Client: The target is a DUF1934 domain-containing protein from a Halanaerobiaceae bacterium, and the binder is a nanobody. Both are numbered sequentially along the chains shown here.
Target: MKRKIALSIRNEQDFGQDNTDLLEYKTVAFLYKKNEQYYILYPDENYNGARTYIKIQPEEESIIIYRYEPELQQSFRSGRTTTGRLETPYGIFNLEIDTRSLEIDLDKGELVLRYRLYLEGKYICLNYLKISWDIL
Starting binder: QVQLVESGGGLVQSGDSLRLSCTASGRPVYTLLMGWYRQAPGKRRELVADIFILDKTYYADSVKGRFTISRDNTKDTVYLQMNSLKPEDTAVYYCNAKDWLSPKEYWGKGTQVTVSS

The two are predicted to dock like this:
Amino acid sequence: MKRKIALSIRNEQDFGQDNTDLLEYKTVAFLYKKNEQYYILYPDENYNGARTYIKIQPEEESIIIYRYEPELQQSFRSGRTTTGRLETPYGIFNLEIDTRSLEIDLDKGELVLRYRLYLEGKYICLNYLKISWDIL
Amino acid sequence: QVQLVESGGGLVQSGDSLRLSCTASGRPVYTLLMGWYRQAPGKRRELVADIFILDKTYYADSVKGRFTISRDNTKDTVYLQMNSLKPEDTAVYYCNAKDWLSPKEYWGKGTQVTVSS
Repeated sequence: MKRKIALSIRNEQDFGQDNTDLLEYKTVAFLYKKNEQYYILYPDENYNGARTYIKIQPEEESIIIYRYEPELQQSFRSGRTTTGRLETPYGIFNLEIDTRSLEIDLDKGELVLRYRLYLEGKYICLNYLKISWDIL
Repeated sequence: QVQLVESGGGLVQSGDSLRLSCTASGRPVYTLLMGWYRQAPGKRRELVADIFILDKTYYADSVKGRFTISRDNTKDTVYLQMNSLKPEDTAVYYCNAKDWLSPKEYWGKGTQVTVSS
């Protein structure tokens, strides 16, 4: 199955002390299914059109987000701490992602994640990430 | 939102030292790629130095050995220690912060450094 979708992304980042940032983005993307896994591919205008790839594994309660330039990989697994990777001109850095909640609703076309992000063991922020789509 | 405030600029003589400070608000400086740029009249803005996590640093060739970037995470402040200043270092110096999780970039208003002969 391959479908053209209207994708909406909202990420609220909480850095503590009432310091928050909001990133919102809407684009046209493609949703497809392979071997009971779901995939969303879109150009991410927040990164100058660099491609972003979301893998959704509903039975594993798992999501992986890849951005290809600059390279950022984030794995999410409900109730677990997972690893990620950031590649920069200054080197390759390890991320740790503590997924506080992860909700996958493929019928509604919605992913809702709440997670803590660490870079090289140092706490960065709490993220409230909502990804939603409508079939076009 | 991140806000950046520079201080420490001024008029000095060739060979003198100055220390610029950039204080950030809105998130801890260790969560950002922090840097100093400068722009002389009629020239393009250029990167002078920056500092990232684990104190990874970069310096432009024109300032290596004379300038040092450092960070104090308890004060959310980044410093540029400028030694052996030359007239060609005369410029407006801008603090810059780049997010590595988003395309967001932040600039200070700049501080003037003038080095007389």
How does the starting design sit?

Consultant: All three of its variable loops touch the target. In CDR1, binder Arg27 covers target Phe15 and forms a salt bridge with target Asp21, while Tyr30 hydrogen-bonds to the backbone of target Tyr123. CDR2 gathers around target Tyr90 and Phe93, with Asp50, Phe52 and Ile53 leading. CDR3 lays Trp100 and Leu101 over a greasy strip that includes target Leu86, Leu95, Leu117 and Leu119, and its Lys104 makes a second salt bridge with Asp21. One caution covers the structures and every verdict that follows: they are computed estimates of interface quality, and no experiment supports them.

Client: Take the starting design as the baseline. What does R27G/Y58F do, in CDR1 and CDR2?

Consultant: The modelled interaction gets weaker, so the baseline stays. Gly27 loses both the cover over target Phe15 and the salt bridge with target Asp21, keeping only a marginal touch on target Asn19. Phe58 sits more firmly against target Tyr90 than Tyr58 does. The loss of Arg27's charge is a plausible reason, but the two replacements come together and the trial can't separate them.

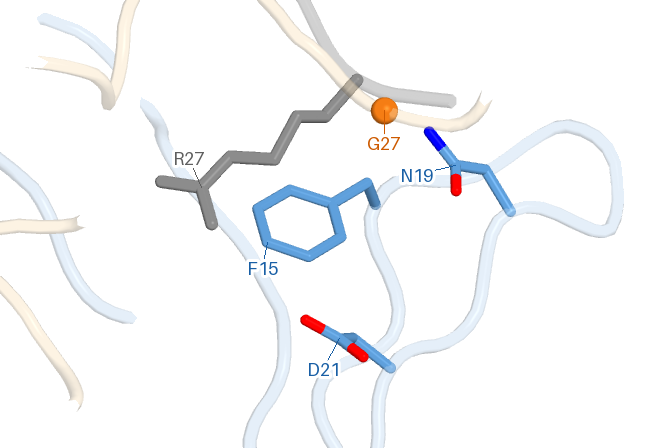
R27G, with the old side chain in gray, the new one in orange and target residues Phe15, Asn19 and Asp21 in blue. Dashes in these pictures mark polar contacts in a single prediction; only those that persist from model to model count as bonds in the text.

Client: And I53D/L101I, one replacement in CDR2 and one in CDR3?

Consultant: This pair is predicted to be strongly damaging and is not kept. Ile53 rests on target Phe93 and Leu119; Asp53 gives that up for a salt bridge with target Lys122. Ile101 still meets target Leu117 but loses the backbone hydrogen bond that Leu101 makes to target Tyr47. Perhaps the new salt bridge doesn't repay the buried greasy contact, though the share of each replacement is unknown.

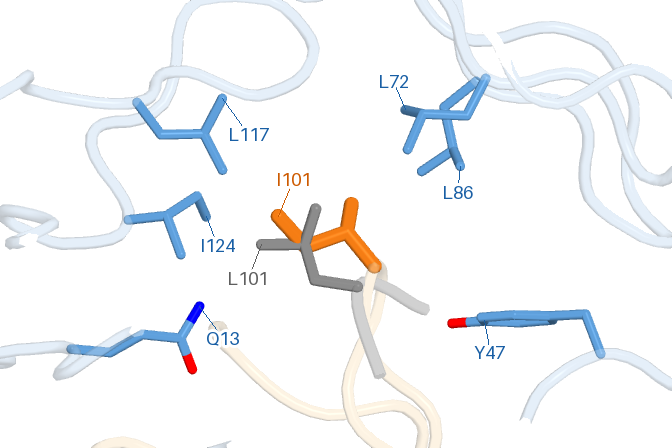
L101I beside target residues Tyr47, Leu72, Leu86 and Leu117.

Client: Next is R27H/L33I/S102N, two replacements in CDR1 and one in CDR3.

Consultant: It is inferior by the score, and the starting design remains the baseline. His27 still lies against target Phe15 and Asp21, but without the salt bridge. Ile33 loses Leu33's contact with target Tyr90. Asn102 exchanges a backbone hydrogen bond to target Tyr47 for side-chain hydrogen bonds to target Asn11 and Gln13. Histidine's weaker positive charge may contribute, but three changes at once leave the cause open.

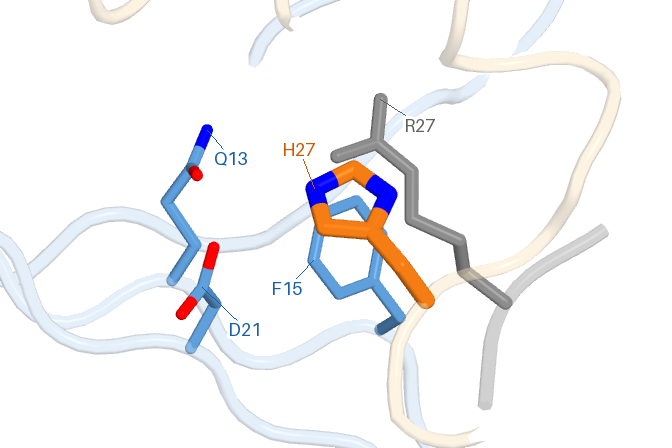
R27H near target residues Gln13, Phe15 and Asp21.

Client: What about K104R alone, in CDR3?

Consultant: It is predicted to be harmless: no real change, so Lys104 stays in the baseline. Arg104 keeps both the salt bridge with target Asp21 and the side-chain hydrogen bond to the backbone of target Leu22. Binder Arg27, meanwhile, loses its own salt bridge with Asp21. The likely reason for the flat result is that the positive charge at 104 is preserved.

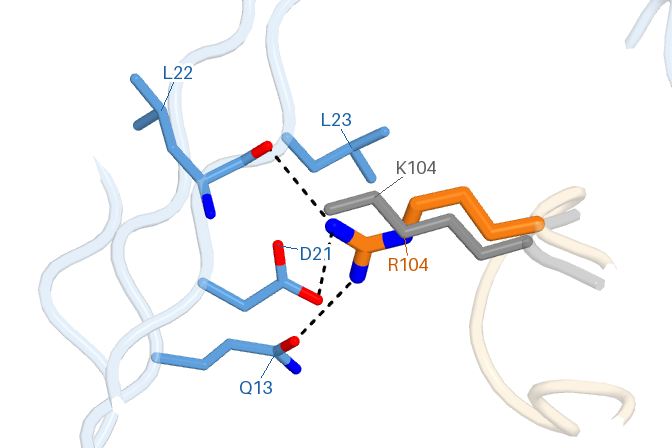
K104R near target residues Asp21, Leu22 and Leu23.

Client: In CDR2, what does F52V do?

Consultant: It is predicted to improve binding, and Val52 enters the baseline. The smaller side chain keeps its contact with target Tyr90 and gives up Phe93. Around it, Ile53 reaches target Glu120, Trp100 moves from target Leu86 to Phe93, and Leu101 takes up Leu86. Since this replacement stands alone, the gain belongs to it; a reasonable inference is that less bulk at 52 lets its neighbours settle better.

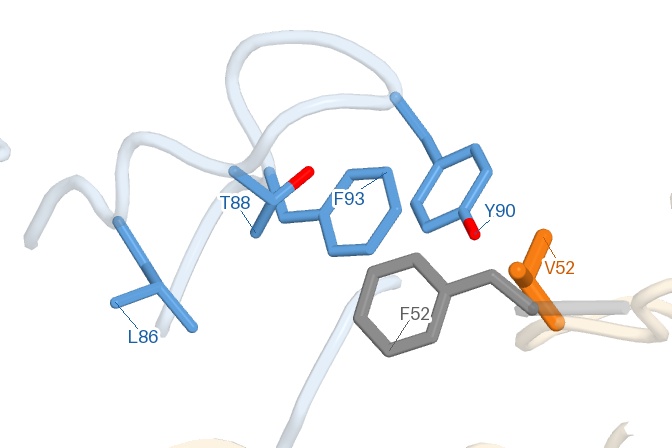
F52V near target residues Leu86, Tyr90 and Phe93.

Client: With Val52 in place, how does T31W/L33M/L54K fare across CDR1 and CDR2?

Consultant: The modelled interaction gets much weaker, and none of the three is kept. The replaced positions don't show why: Trp31 still meets target Phe15 and Ile124, Met33 still meets target Tyr90, and Lys54 even adds a salt bridge with target Glu120. The trouble appears elsewhere. Binder Lys104 loses its hydrogen bond to the backbone of target Leu22, and binder Asp99 ends up close to target Asp21. Repulsion between those like charges may be part of the cost.

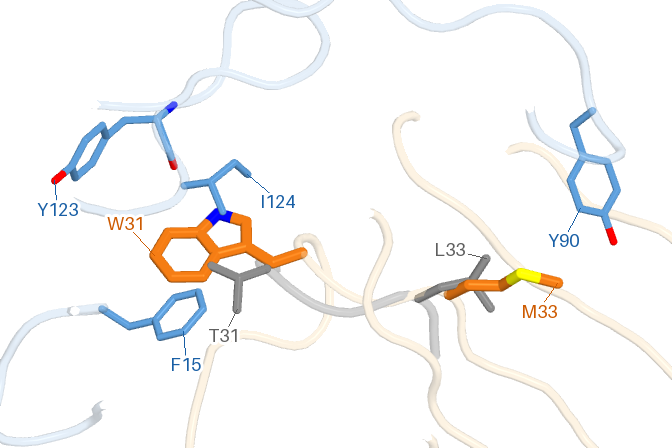
T31W and L33M near target residues Phe15, Tyr90 and Ile124.

Client: Then W100Y/S102T, both in CDR3?

Consultant: The pair is superior by the score and joins the baseline, which now carries Val52, Tyr100 and Thr102. Tyr100 holds the same target residues as Trp100, namely Phe93 and Leu119. Thr102 stays against target Leu23 but drops the backbone hydrogen bond that Ser102 makes to target Tyr47. Tyrosine evidently suffices as the aromatic here, yet the contacts don't explain the gain, nor is it clear which replacement brings it.

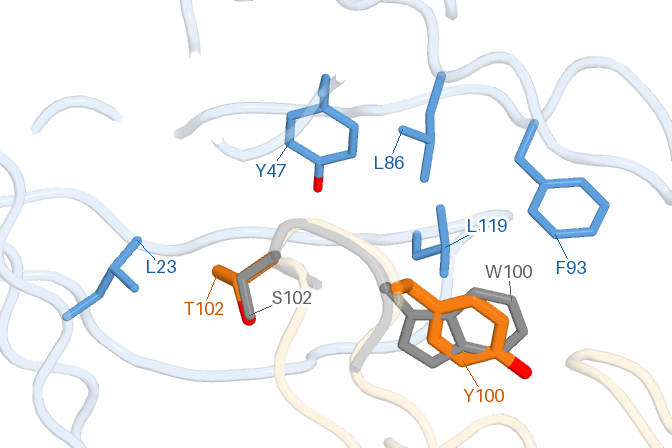
W100Y and S102T near target residues Leu23, Tyr47, Phe93 and Leu119.

Client: On that baseline, what does L101F do by itself in CDR3?

Consultant: Hardly anything: it is predicted to be tolerated, and Leu101 stays. Phe101 keeps the backbone hydrogen bond to target Tyr47 and the contacts with target Leu86 and Leu117, and adds target Leu95. Binder Tyr106 loses its hydrogen bond to target Asp21. An aromatic ring seems at home among these leucines, but its wider contact brings no visible advantage on its own.

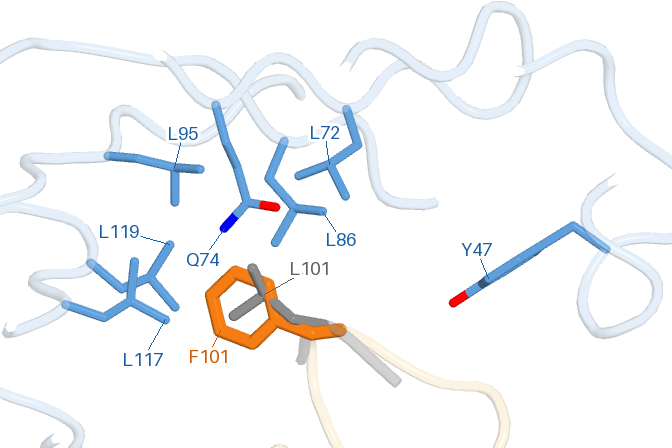
L101F among target residues Tyr47, Leu86, Leu95 and Leu117.

Client: And R27G/P103I, in CDR1 and CDR3?

Consultant: A large loss: the pair is predicted to be harmful, and the baseline is unchanged. Gly27 gives up the cover over target Phe15. Ile103 keeps target Tyr47 but trades Asn46 for Arg67. Further off, Tyr30 loses its hydrogen bond to the backbone of target Tyr123, and Ile53 lets go of target Glu120 and Lys122. The missing Arg27 side chain is a natural suspect, since R27G also belongs to the first losing pair, but neither trial tests it alone.

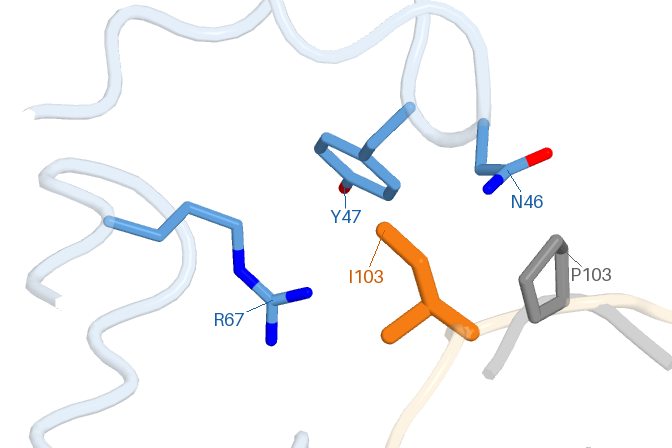
P103I near target residues Asn46, Tyr47 and Arg67.

Client: Try position 27 in isolation, then: R27L.

Consultant: It is predicted to impair binding severely, so Arg27 stays. This time one replacement carries the whole effect. Leu27 still covers target Phe15, so contact with that ring is not enough. Tyr30 loses its hydrogen bond to the backbone of target Tyr123, and binder Asp99 comes near target Asp21. In this baseline Arg27 has no direct salt bridge with Asp21, but its positive charge may still help beside that acidic residue.

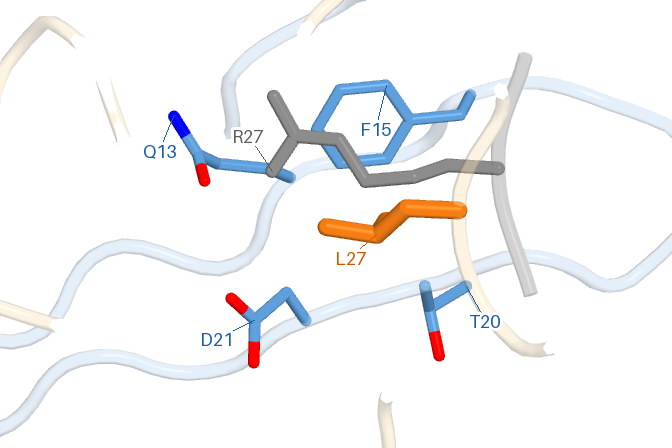
R27L near target residues Phe15 and Asp21.

Client: What happens with D50Y, in CDR2?

Consultant: The score stays level; the replacement is predicted to be harmless, and Asp50 is retained. Asp50 both touches and hydrogen-bonds target Tyr90. Tyr50 loses the hydrogen bond but still lies against that ring. Binder Lys98 comes into contact with Tyr90 while Val52 leaves it. Ring-to-ring contact probably compensates for the lost polar one.

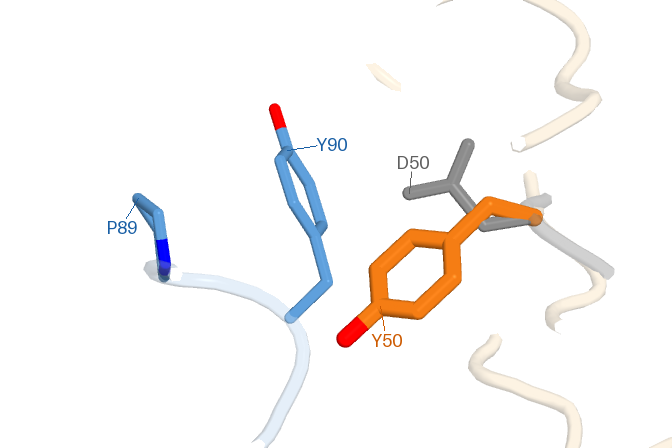
D50Y beside target residues Pro89 and Tyr90.

Client: And Y30I, in CDR1?

Consultant: It is predicted to be damaging, to a plain rather than a large degree, and Tyr30 stays. Its side chain hydrogen-bonds to the backbone of target Tyr123; Ile30 holds nothing on the target steadily. The simplest reading is that isoleucine has no polar group with which to replace that bond.

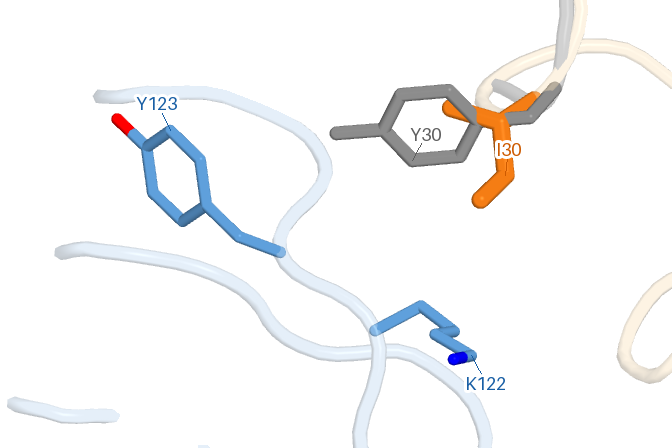
Y30I near target residues Lys122 and Tyr123.

Client: How does R27F/K104G come out, in CDR1 and CDR3?

Consultant: Far inferior by the score, and rejected. The prediction doesn't place this variant reliably, so its new contacts can't be read. What is at stake is clear from the baseline: Arg27 covers target Phe15, while Lys104 has a salt bridge with target Asp21 and a side-chain hydrogen bond to the backbone of target Leu22. Both replacements remove a positive charge near Asp21, which may be why the pair fails, but it doesn't say how the damage is divided.

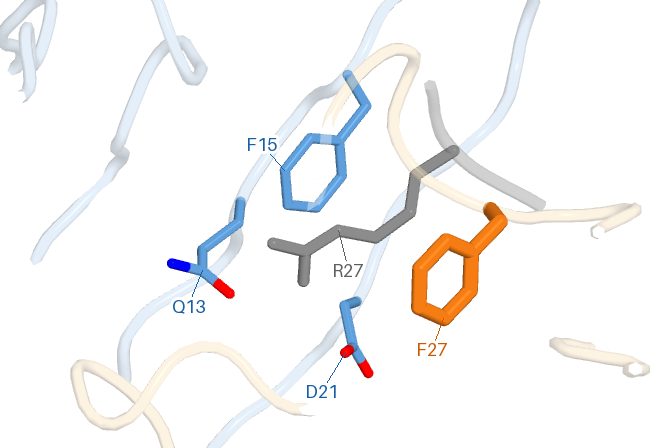
R27F laid onto the earlier design's pose, near target residues Gln13, Phe15 and Asp21.

Client: What does R27F do without the second replacement?

Consultant: On its own it is still predicted to be very harmful, and Arg27 holds its place. Phe27 does meet target Phe15, and the neighbouring Gly26 even gains a backbone hydrogen bond to target Asn19. As with leucine, covering Phe15 doesn't rescue the design, which again fits a need for positive charge. R27F alone is therefore enough for a large loss, and the cost of K104G remains unknown.

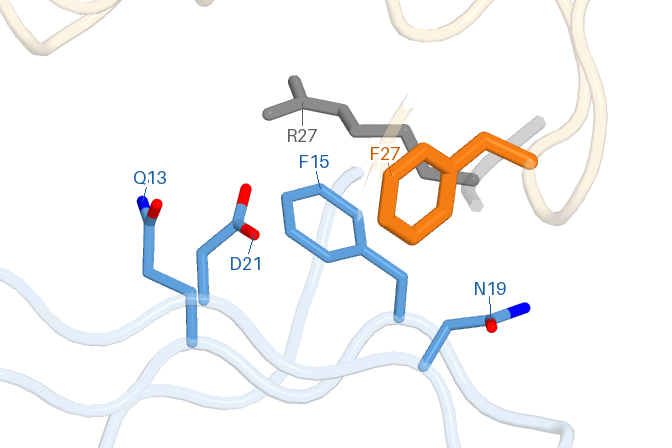
R27F near target residues Phe15, Asn19 and Asp21.

Client: Next, P28L/I53A/T102I, one replacement in each variable loop.

Consultant: The modelled interaction becomes much weaker, and the baseline stands. Here too the variant has no dependable placement, so only the old contacts can be described. Pro28 lightly grazes target Phe15, Thr102 rests on target Leu23, and Ile53 spans target Phe93, Leu119, Glu120 and Lys122. Alanine is probably too small to cover that last group, but the trial doesn't isolate it.

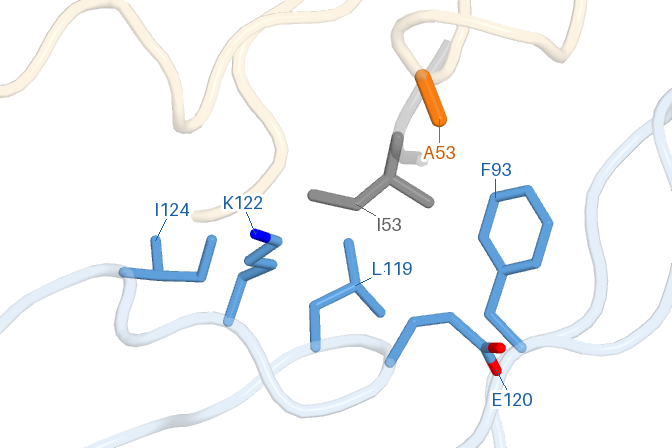
I53A laid onto the earlier design's pose, near target residues Phe93, Leu119, Glu120 and Lys122.

Client: And Y106F, late in CDR3?

Consultant: No meaningful shift: it is predicted to be tolerated, and Tyr106 is kept. Phe106 lacks the hydroxyl, loses the hydrogen bond to target Asp21 and makes no lasting contact instead. That bond apparently contributes little to the predicted interface.

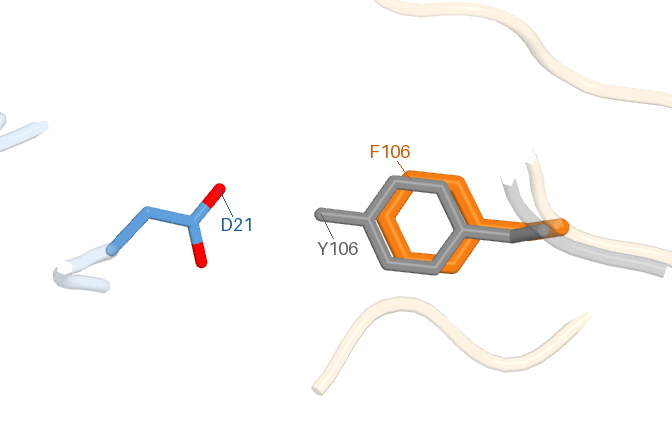
Y106F near target residue Asp21.

Client: What about I53V/L101F/P103T, one replacement in CDR2 and two in CDR3?

Consultant: The trio is predicted to be advantageous, and all three replacements enter the baseline. Val53 keeps every target contact of Ile53. Phe101 spreads over target Leu72, Leu86, Leu95 and Leu117, its backbone hydrogen bond moving from target Tyr47 to Arg67. Thr103 bonds to target Asn46 twice, backbone to backbone and side chain to backbone, and still touches Tyr47. Lys104 and Tyr106 each lose a hydrogen bond. Those new polar links to Asn46 may help, but the trial doesn't isolate them; L101F alone is neutral in the earlier baseline.

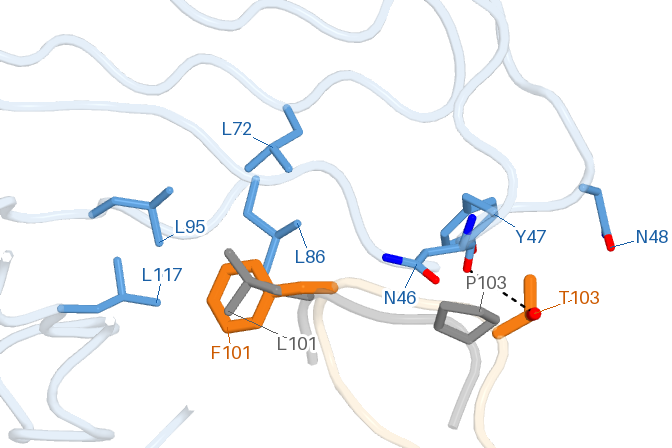
L101F and P103T near target residues Asn46, Tyr47, Leu72, Leu86, Leu95 and Leu117.

Client: From there, what does V53I do?

Consultant: It leaves the prediction where it is, a harmless replacement, and Val53 stays. Ile53 touches the same four target residues: Phe93, Leu119, Glu120 and Lys122. The two side chains are both greasy and close in size, which probably explains the tie. It also makes I53V an unlikely source of the preceding gain, and leaves Thr103, perhaps together with Phe101, as the better candidate.

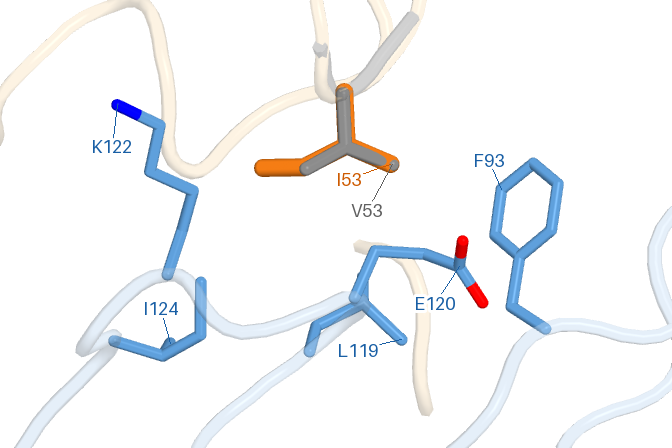
V53I near target residues Phe93, Leu119, Glu120 and Lys122.

Client: Which design is the best overall, then?

Consultant: The baseline with Val52, Val53, Tyr100, Phe101, Thr102 and Thr103. It is predicted to be far superior to the starting design, with a confidently modelled interface.
Final binder: QVQLVESGGGLVQSGDSLRLSCTASGRPVYTLLMGWYRQAPGKRRELVADIVVLDKTYYADSVKGRFTISRDNTKDTVYLQMNSLKPEDTAVYYCNAKDYFTTKEYWGKGTQVTVSS

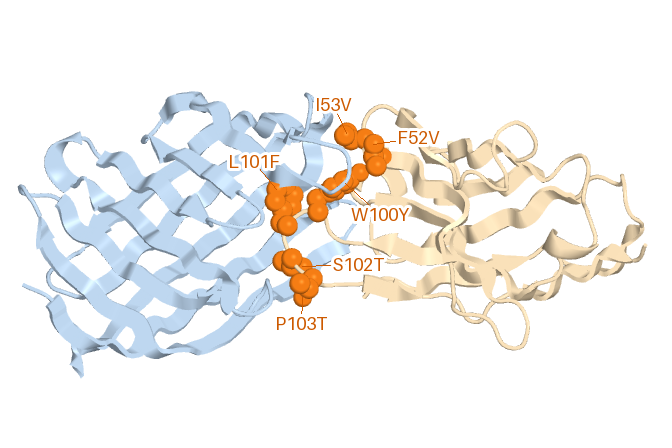
The whole final complex, with the target in pale blue, the binder in pale orange and the side chains that differ from the start as orange spheres.

Client: What does this target want from a binder?

Consultant: The predictions favor arginine at 27 above all. Glycine, histidine, leucine and phenylalanine all appear in losing trials there, and leucine and phenylalanine lose heavily on their own, although both still cover target Phe15. Tyrosine at 30 is worth keeping for its bond to the backbone of target Tyr123. At 104, lysine and arginine score alike beside target Asp21, so a positive charge suits; removing it is tested only alongside a harmful change at 27.

In CDR2, a compact valine at 52 is better than phenylalanine. Position 53 accepts valine or isoleucine against target Phe93 and Leu119; aspartate and alanine appear there only in heavily losing combinations, so they are best avoided, with some doubt.

In CDR3, an aromatic at 100 and leucine or phenylalanine at 101 suit the target's greasy strip. Threonine at 102 and 103 belongs to winning combinations, and at 103 it reaches target Asn46, but neither is proven alone. Positions 50 and 106 look more forgiving, as D50Y and Y106F change little.

The broader lesson is to keep positive charge near Asp21 and modest greasy side chains by Phe93 and Leu119, and not to judge a replacement by its contact list alone: several losing variants keep their old contacts or add new ones.